# Designing a minibinder against ribonuclease VapC

The target is ribonuclease VapC from Betaproteobacteria.

Target sequence: MRCFFDTNILVYSRDPDEPSRRAIARALIENAIEEESFVVSTQVLVEFYATSVRRRLLGPGQALELVRFWGGFDTVPQTPELVARGLELHQAHSLAPWDGLIVQAALDSRCVVLLSEDMQHGRRFGGLEIANPFLADAAHEAPSIPYGTGKASARSRKARKGSR

Starting binder: MTIEEFEAVAKIFENNIENMDAEDLKKAFRYAFRLLERMILRLDDEPFDDEEREEYSEVIRAFFKLIRRLQREMREKRR

Predicted complex (target, then binder):
């Protein structure tokens, strides 16, 4: 079961100020890599680098090594076709442009789940479901979520928009 | 752990991976994954000189390769 990881999940995995979310994110990433279900895009990798360095969660060397590591698995390249289709999603739905690109990458890579705190939990695009893994029941079986609302959903949208 | 100790762990796993069963492969993967996370965490926080930093980065890349090989070997044991 292919699982797409939004930038905020990767950022939480390195955030010492959010130890509960860090533990959940680290376990999700490790399990997904072990099971060959870990998917990201080149956009996610760049956003992770920019956000983690800007917020001083990681030094530039640390961030680049993680980009190299995660980028060695299943990584969706940002092609002109992906960009155009992602912007069509943005125009057709209540999505920011960058979120439209993330959703399109998850669709193109045939993911069944997009893990994100910032997008609407439970929202669907075809066979893809957006899931917030930080809701109360989510961590137990992350790739098979959806779970209901939780208290921890507000933070990561700022990090994405501020990373430029 | 020192750079030499990390390097020795990688060599031990590389030399023994063909003899590992599925359960040993999972344990090795999880152990290597955790060591890699610790190594990356230290990269910008240690007072390495240029030569030490390059040596350390080379061991990090060796762990990348080890983890990918462990992943492939676990896949082969499943079918």
């Amino acid at each position: 079961m292919r699982c797409f990881f939004d930038t905020n999940i990767l950022v939480y995995s390195r955030d010492p100020d959010e130890p509960s979310r860090r533990a959940i994110a680290r376990a999700l990433i490790e399990n997904a890599i072990e099971e060959e279900s870990f998917v990201v895009s080149t956009q996610v990798l760049v956003e992770f680098y920019a956000t983690s360095v800007r917020r001083r969660l990681l030094g530039p060397g640390q961030a680049l090594e993680l980009v190299r590591f995660w980028g060695g698995f299943d990584t969706v390249p940002q092609t002109p076709e992906l960009v155009a289709r992602g912007l069509e999603l943005h125009q057709a739905h209540s999505l920011a442009p960058w979120d439209g690109l993330i959703v399109q990458a998850a669709l193109d890579s045939r993911c069944v789940v997009l893990l994100s705190e910032d997008m609407q939990h439970g929202r669907r695009f075809g066979g893809l479901e957006i899931a917030n893994p930080f809701l109360a029941d989510a961590a137990h079986e992350a790739p098979s979520i959806p779970y209901g609302t939780g208290k921890a959903s507000a933070r990561s949208r700022k990090a994405r928009k501020g990373s430029r | 752990m020192t750079i030499e100790e990390f390097e020795a762990v990688a060599k031990i796993f590389e030399n023994n991976i063909e003899n590992m069963d599925a359960e040993d492969l999972k344990k090795a993967f999880r152990y290597a994954f955790r060591l890699l996370e610790r190594m990356i965490l230290r990269l910008d926080d240690e007072p390495f000189d240029d030569e030490e930093r390059e040596e350390y980065s080379e061991v990090i890349r060796a762990f990348f390769k080890l983890i990918r090989r462990l992943q492939r070997e676990m896949r082969e044991k499943r079918r």

Every structure and binding outcome here is computed, and none has been measured.

## 1. Positions 33, 47, 64 and 68

The binder takes methionine in place of Phe33, glycine in place of Pro47, lysine in place of Phe64 and histidine in place of Arg68. Phe33 packs against target Glu30, Ile33 and Phe69, while Pro47 lies in a loop without steady contact. Phe64 rests on target Arg68 and Phe69, and binder Arg68 reaches target Gly72 and Phe73.

The set is predicted to diminish binding, so the starting design remains the running best. Met33 keeps only target Phe69, His68 keeps only target Phe73, and Lys64 trades target Arg68 for a salt bridge with Glu65. Thinner packing may be the cost.

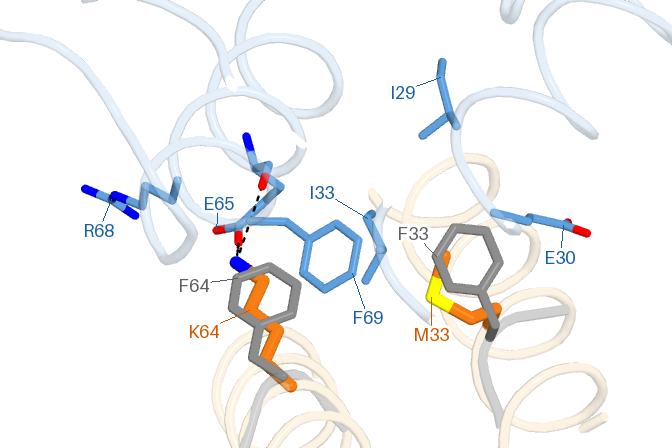
Methionine in place of Phe33 and lysine in place of Phe64 near target Ile33, Glu65 and Phe69, with old side chains gray, new ones orange and target residues blue. Only one of the repeated predictions is pictured each time, with dashes for its possible hydrogen bonds; the discussion ignores those that don't recur across predictions.

## 2. Positions 26, 29, 37 and 64

This trial puts glutamine in place of Lys26, alanine in place of Phe29, glutamine in place of Glu37 and methionine in place of Phe64. Lys26 grazes target Glu34, Phe29 covers target Ile33 and Glu34, Glu37 forms salt bridges with target Arg14 and Arg26, and Phe64 lies against target Arg68 and Phe69.

Together they are predicted to diminish binding sharply. The variant cannot be placed reliably on the target, plausibly because two aromatic rings and a paired charge disappear at once.

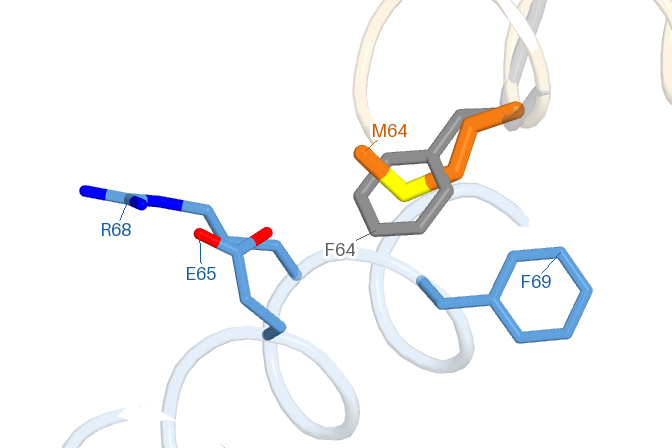
Methionine in place of Phe64, overlaid on the earlier design's pose beside target Glu65, Arg68 and Phe69.

## 3. Position 78

The only mutation is isoleucine in place of Arg78, which forms a salt bridge with target Glu36 from the end of the binder's third helix.

It is predicted to diminish binding. Ile78 makes no lasting contact, suggesting that this acidic edge of the target needs a long, positively charged partner.

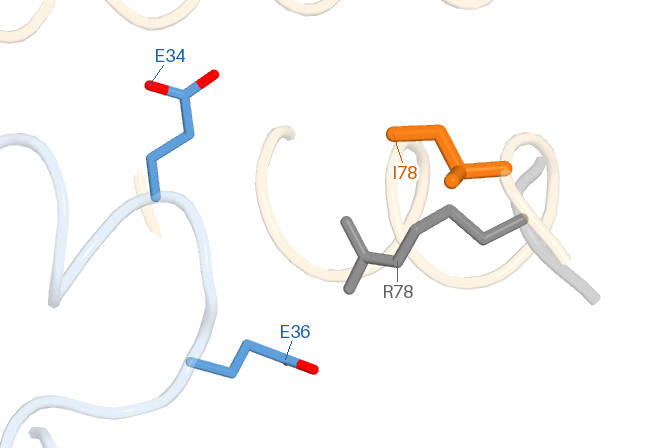
Isoleucine in place of Arg78, with target Glu34 and Glu36.

## 4. Position 57

Here the third helix carries leucine in place of Ser57, which has no steady contact with the target.

The change is predicted to boost binding and becomes the running best. Leu57 packs against target Glu65, a contact that binder Ile60 gives up. Leucine probably covers the glutamate's hydrocarbon stem, and it may also steady the helix.

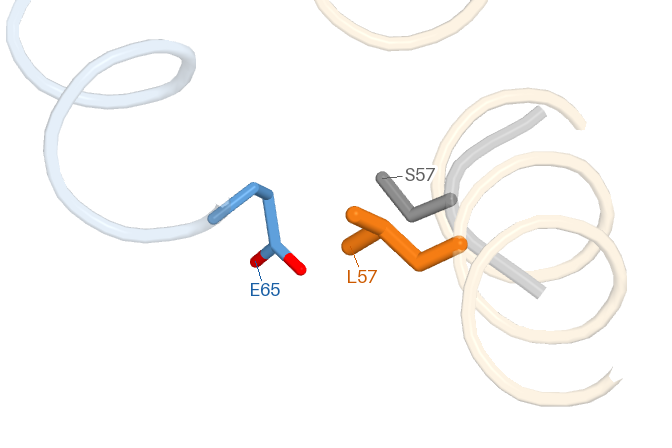
Leucine in place of Ser57, beside target Glu65.

## 5. Positions 26, 37, 40 and 72

The mutations are arginine in place of Lys26, aspartate in place of Glu37, leucine in place of Ile40 and tyrosine in place of Arg72. Lys26 touches target Glu34, Glu37 pairs with target Arg14 and Arg26, Ile40 nestles against target Gln62, Glu65 and Leu66, and Arg72 brushes target Glu36.

This combination is predicted to diminish binding greatly. Binder Arg26 gains a salt bridge to target Glu34, but Asp37 holds only target Arg26, Tyr72 makes no steady contact, and Leu40 leaves the isoleucine's partners. That lost central packing is a likely contributor.

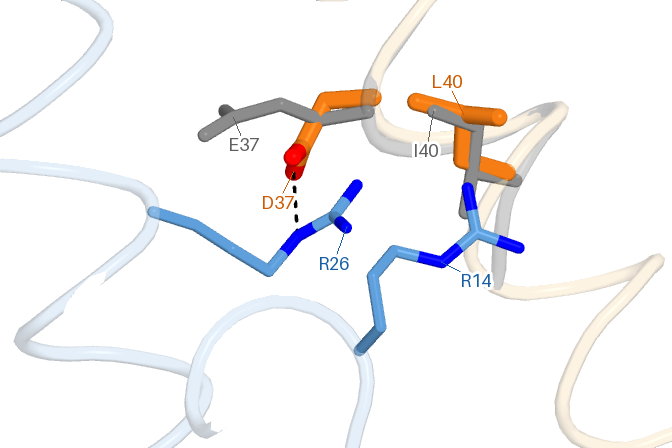
Leucine in place of Ile40 and aspartate in place of Glu37 near target Arg14 and Arg26, with the old binder overlaid on the new pose.

## 6. Positions 33, 41, 64 and 71

This variant has methionine in place of both Phe33 and Leu41, glutamate in place of Phe64 and arginine in place of Gln71. The phenylalanines flank target Phe69, and Leu41 has a backbone hydrogen bond to target Gln62. Gln71 bonds to the backbone of target Ile33 and touches Glu36 and Phe73.

The mutations are predicted to diminish binding. Met41 adds packing on target Arg14 and Leu58, but Met33 loses target Ile33 and Arg71 loses target Glu36. Glu64 sits close to target Glu65, where like charges probably repel.

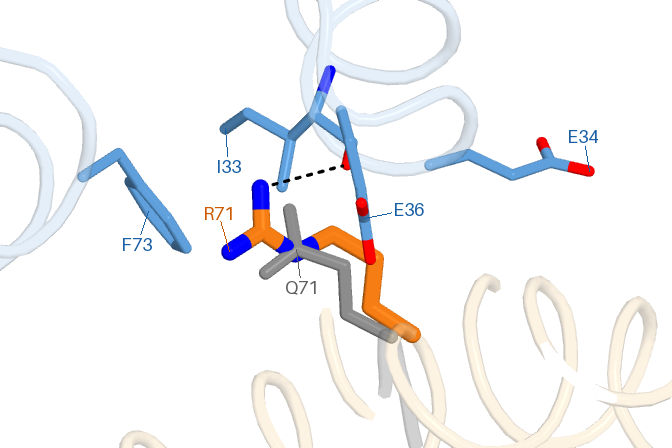
Arginine in place of Gln71, with target Ile33, Glu34, Glu36 and Phe73.

## 7. Position 64

Lysine in place of Phe64 is now tested alone, replacing the ring that lies on target Arg68 and Phe69.

By itself it is predicted to diminish binding. Lys64 still touches target Phe69 and gains a salt bridge and hydrogen bond with Glu65, but loses target Arg68. An exposed charge pair apparently cannot make up for the ring's broad packing.

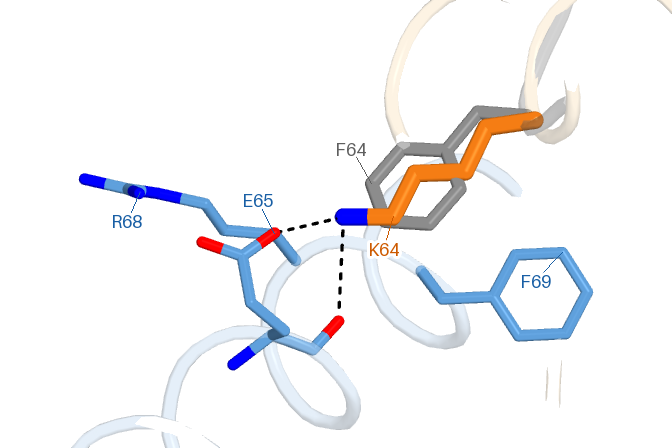
Lysine in place of Phe64, with target Glu65, Arg68 and Phe69.

## 8. Positions 29, 34 and 40

The second helix receives tryptophan in place of Phe29, threonine in place of Arg34 and valine in place of Ile40. Phe29 covers target Ile33 and Glu34, Arg34 pairs with target Glu30, and Ile40 meets target Gln62, Glu65 and Leu66.

These changes are predicted to diminish binding substantially. Trp29 extends to target Glu30, but Thr34 loses the salt bridge and the smaller Val40 keeps only target Gln62. Either loss could matter.

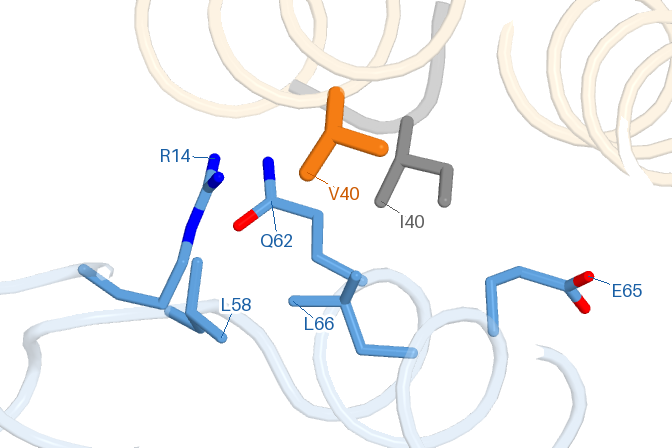
Valine in place of Ile40, with target Gln62, Glu65 and Leu66.

## 9. Positions 33, 42, 67 and 68

The trial combines methionine in place of both Phe33 and Arg42, arginine in place of Ile67 and tyrosine in place of Arg68. Phe33 and Ile67 both pack on target Phe69, Arg42 skims target Gln62, and binder Arg68 lies on target Gly72 and Phe73.

The variant is predicted to diminish binding markedly. Arg67 bonds to the backbone of target Phe69 and shifts its packing to Gly72 and Phe73, while Tyr68 disengages. Met33 retains only target Phe69, and binder Gln71 loses its hydrogen bond. The hydrophobic cluster has probably loosened.

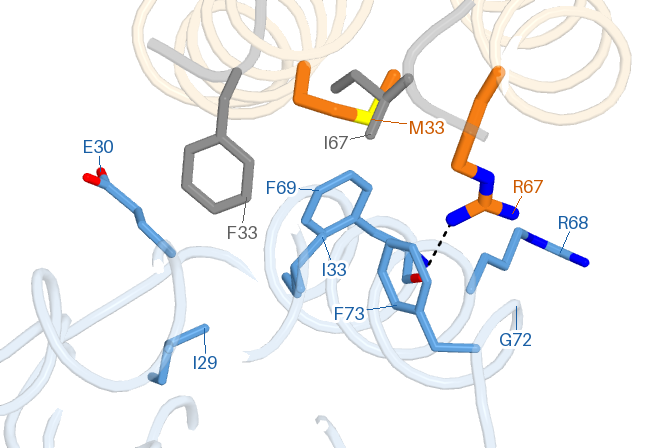
Arginine in place of Ile67 and methionine in place of Phe33, with target Ile33, Phe69, Gly72 and Phe73.

## 10. Positions 29, 40 and 41

Next come tyrosine in place of Phe29, leucine in place of Ile40 and glutamine in place of Leu41. Phe29 rests on target Ile33 and Glu34, while Ile40 and Leu41 both engage target Gln62.

The trio is predicted to diminish binding steeply. Tyr29 adds hydrogen bonds to the target backbone, but Leu40 moves to target Arg14 and Gln41 to target Arg26. Binder residues 43 and 44 also lose their packing and hydrogen bond, respectively, to target Gly61, suggesting that this end of the helix has slipped.

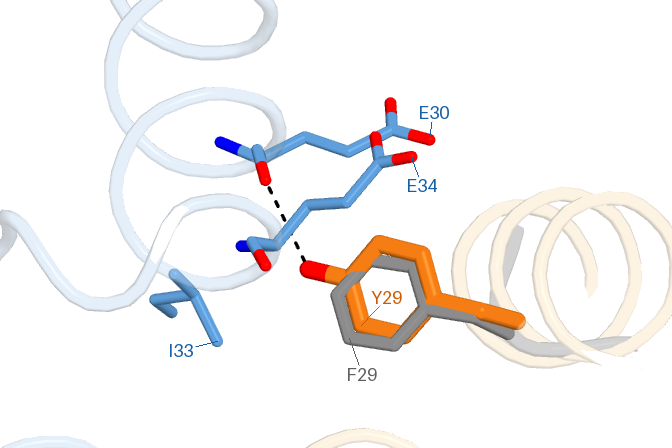
Tyrosine in place of Phe29, with target Glu30, Ile33 and Glu34.

## 11. Positions 17, 33, 41 and 68

This design has valine in place of Ile17, methionine in place of both Phe33 and Leu41, and histidine in place of Arg68. Ile17 has no steady target contact. Phe33 touches target Glu30, Ile33 and Phe69, Leu41 bonds to target Gln62, and binder Arg68 covers target Gly72 and Phe73.

The set is predicted to boost binding, and all of it enters the running best. Met41 keeps the backbone bond and adds target Leu58, Met33 holds target Glu30 and Phe69, and His68 preserves the arginine's packing. Binder Lys26 also pairs with target Glu34. No mutation can be credited alone, but trials 1 and 6 included some of these while replacing Phe64, which may have masked a benefit.

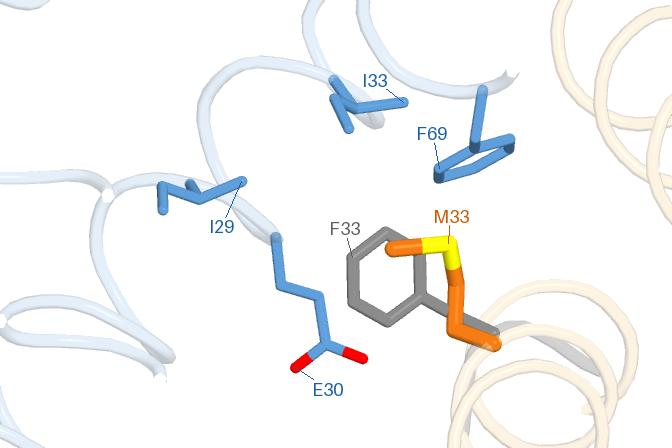
Methionine in place of Phe33, with target Glu30, Ile33 and Phe69.

## 12. Positions 44, 64 and 75

The binder gets serine in place of Asp44, leucine in place of Phe64 and methionine in place of Arg75. Asp44 hydrogen-bonds to the backbone of target Gly61 and Gln62, Phe64 packs on target Arg68 and Phe69, and Arg75 pairs with target Glu36.

This is predicted to diminish binding severely, and no dependable complex emerges. Asp44 probably caps the start of a target helix, a role that suits a negative charge, though the other losses could count as much.

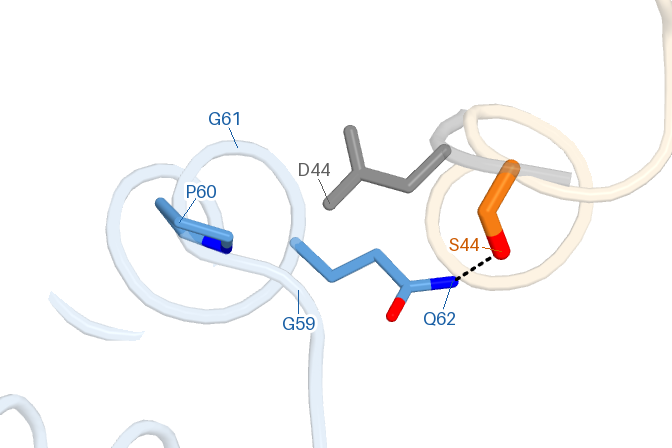
Serine in place of Asp44, with target Gly59, Pro60, Gly61 and Gln62.

## 13. Position 36

The single mutation is tryptophan in place of Leu36, which packs against target Phe69.

It is predicted to diminish binding considerably. Trp36 reaches target Leu66 as well as Phe69, but binder Phe64 loses target Arg68. The bulky ring may crowd an already filled space.

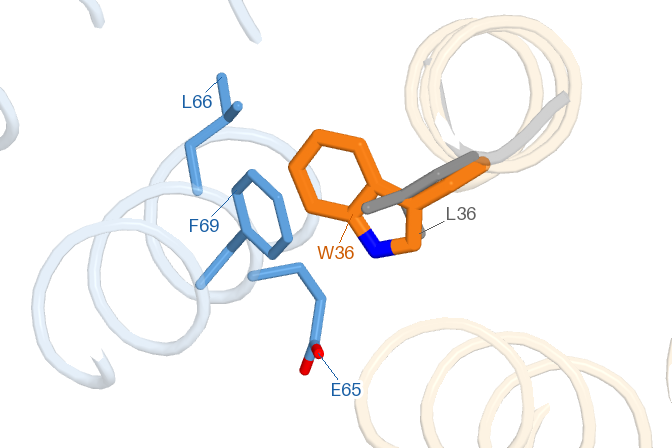
Tryptophan in place of Leu36, with target Glu65, Leu66 and Phe69.

## 14. Positions 37, 53 and 64

This trial places leucine in place of Glu37, phenylalanine in place of Arg53 and methionine in place of Phe64. Glu37 bridges target Arg14 and Arg26, Arg53 just reaches target Gly61, and Phe64 covers target Arg68 and Phe69.

The mutations are predicted to diminish binding drastically, leaving the binder's placement uncertain. As in trial 2, the acid at 37 and the ring at 64 go together, so their effects cannot be separated.

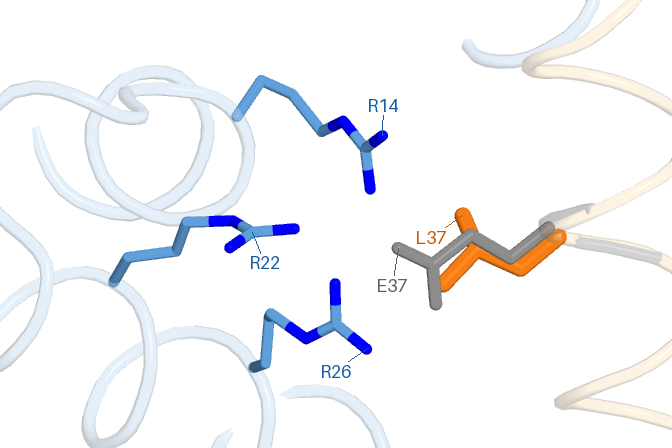
Leucine in place of Glu37, overlaid on the earlier design's pose near target Arg14, Arg22 and Arg26.

## 15. Positions 22, 37 and 43

The variant carries leucine in place of Ala22, aspartate in place of Glu37 and valine in place of Leu43. Ala22 has no steady target contact, Glu37 pairs with target Arg14 and Arg26, and Leu43 touches target Gly61.

These are predicted to boost binding and join the running best. Asp37 keeps both salt bridges, Val43 stays on target Gly61, Leu22 makes no steady contact, and binder Lys26 releases target Glu34. The contacts do not explain the gain, but they suggest that aspartate was not by itself the problem in trial 5.

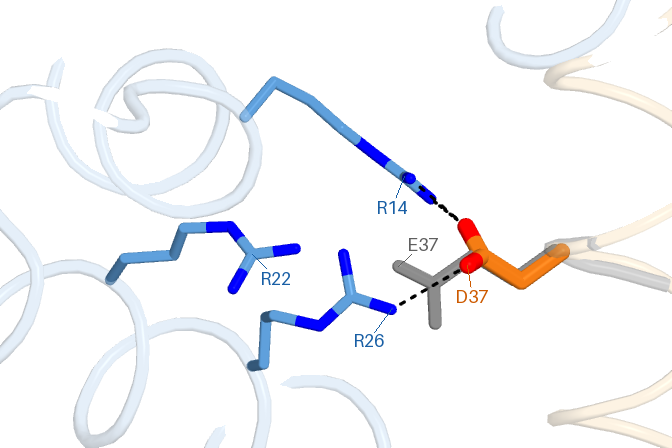
Aspartate in place of Glu37, with target Arg14, Arg22 and Arg26.

## 16. Position 64

Lysine in place of Phe64 is tried on the updated binder, where the ring still lies against target Arg68 and Phe69.

Again it is predicted to diminish binding. Lys64 pairs with target Glu65 while binder Arg61 loses its own salt bridge there, so the lysine seems to give up aromatic packing merely to replace an existing charge pair.

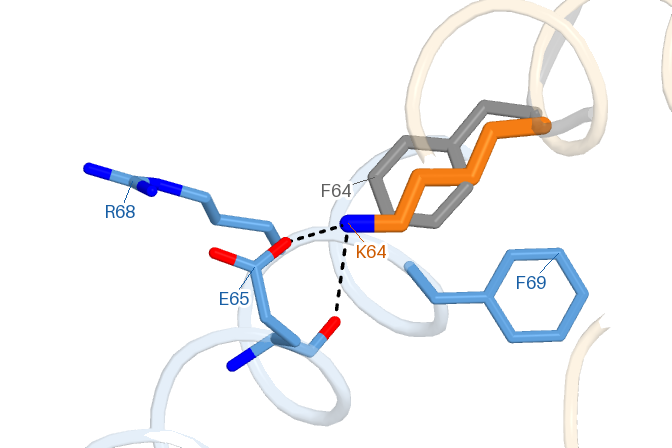
Lysine in place of Phe64, beside target Glu65, Arg68 and Phe69.

## The resulting design

The overall best comes from trial 15 and carries Val17, Leu22, Met33, Asp37, Met41, Val43, Leu57 and His68. Its modelled interface is confident, and it is predicted to bind far better than the start.

Final binder: MTIEEFEAVAKIFENNVENMDLEDLKKAFRYAMRLLDRMIMRVDDEPFDDEEREEYLEVIRAFFKLIHRLQREMREKRR

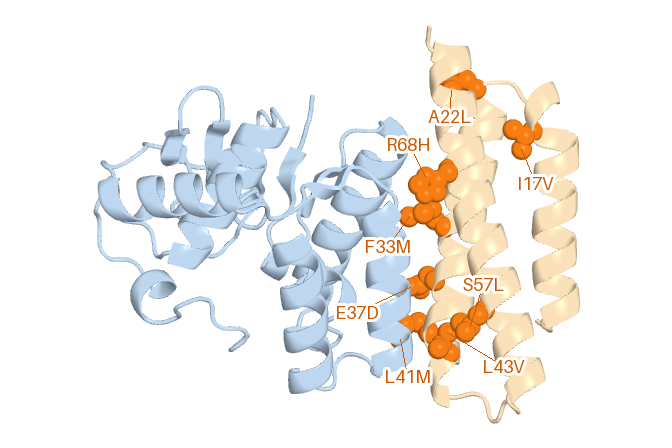
The whole final complex, with the target pale blue, the binder pale orange and side chains that differ from the start as orange spheres.

## What the predictions favor

The predictions favor a snug hydrophobic cluster around target Phe69, made of binder Met33, Leu36, Phe64 and Ile67. Beside it, binder Phe29 covers target Ile33, Ile40 meets target Leu66, and Leu57 packs on target Glu65. Single mutations support the leucine at 57 and argue against tryptophan at 36 or lysine at 64. Every variant replacing Phe29 or Ile40 also fares much worse in prediction, though always with other mutations present.

Around that core, the favored binder has an acid at 37 for target Arg14 and Arg26, aspartate at 44 for the backbone of target Gly61 and Gln62, and arginines at 75 and 78 for the acidic stretch from target Glu34 to Glu36. Of these, only Arg78 is tested alone. The predictions discourage removing these charges, overfilling the core, or trading its packing for an extra polar contact.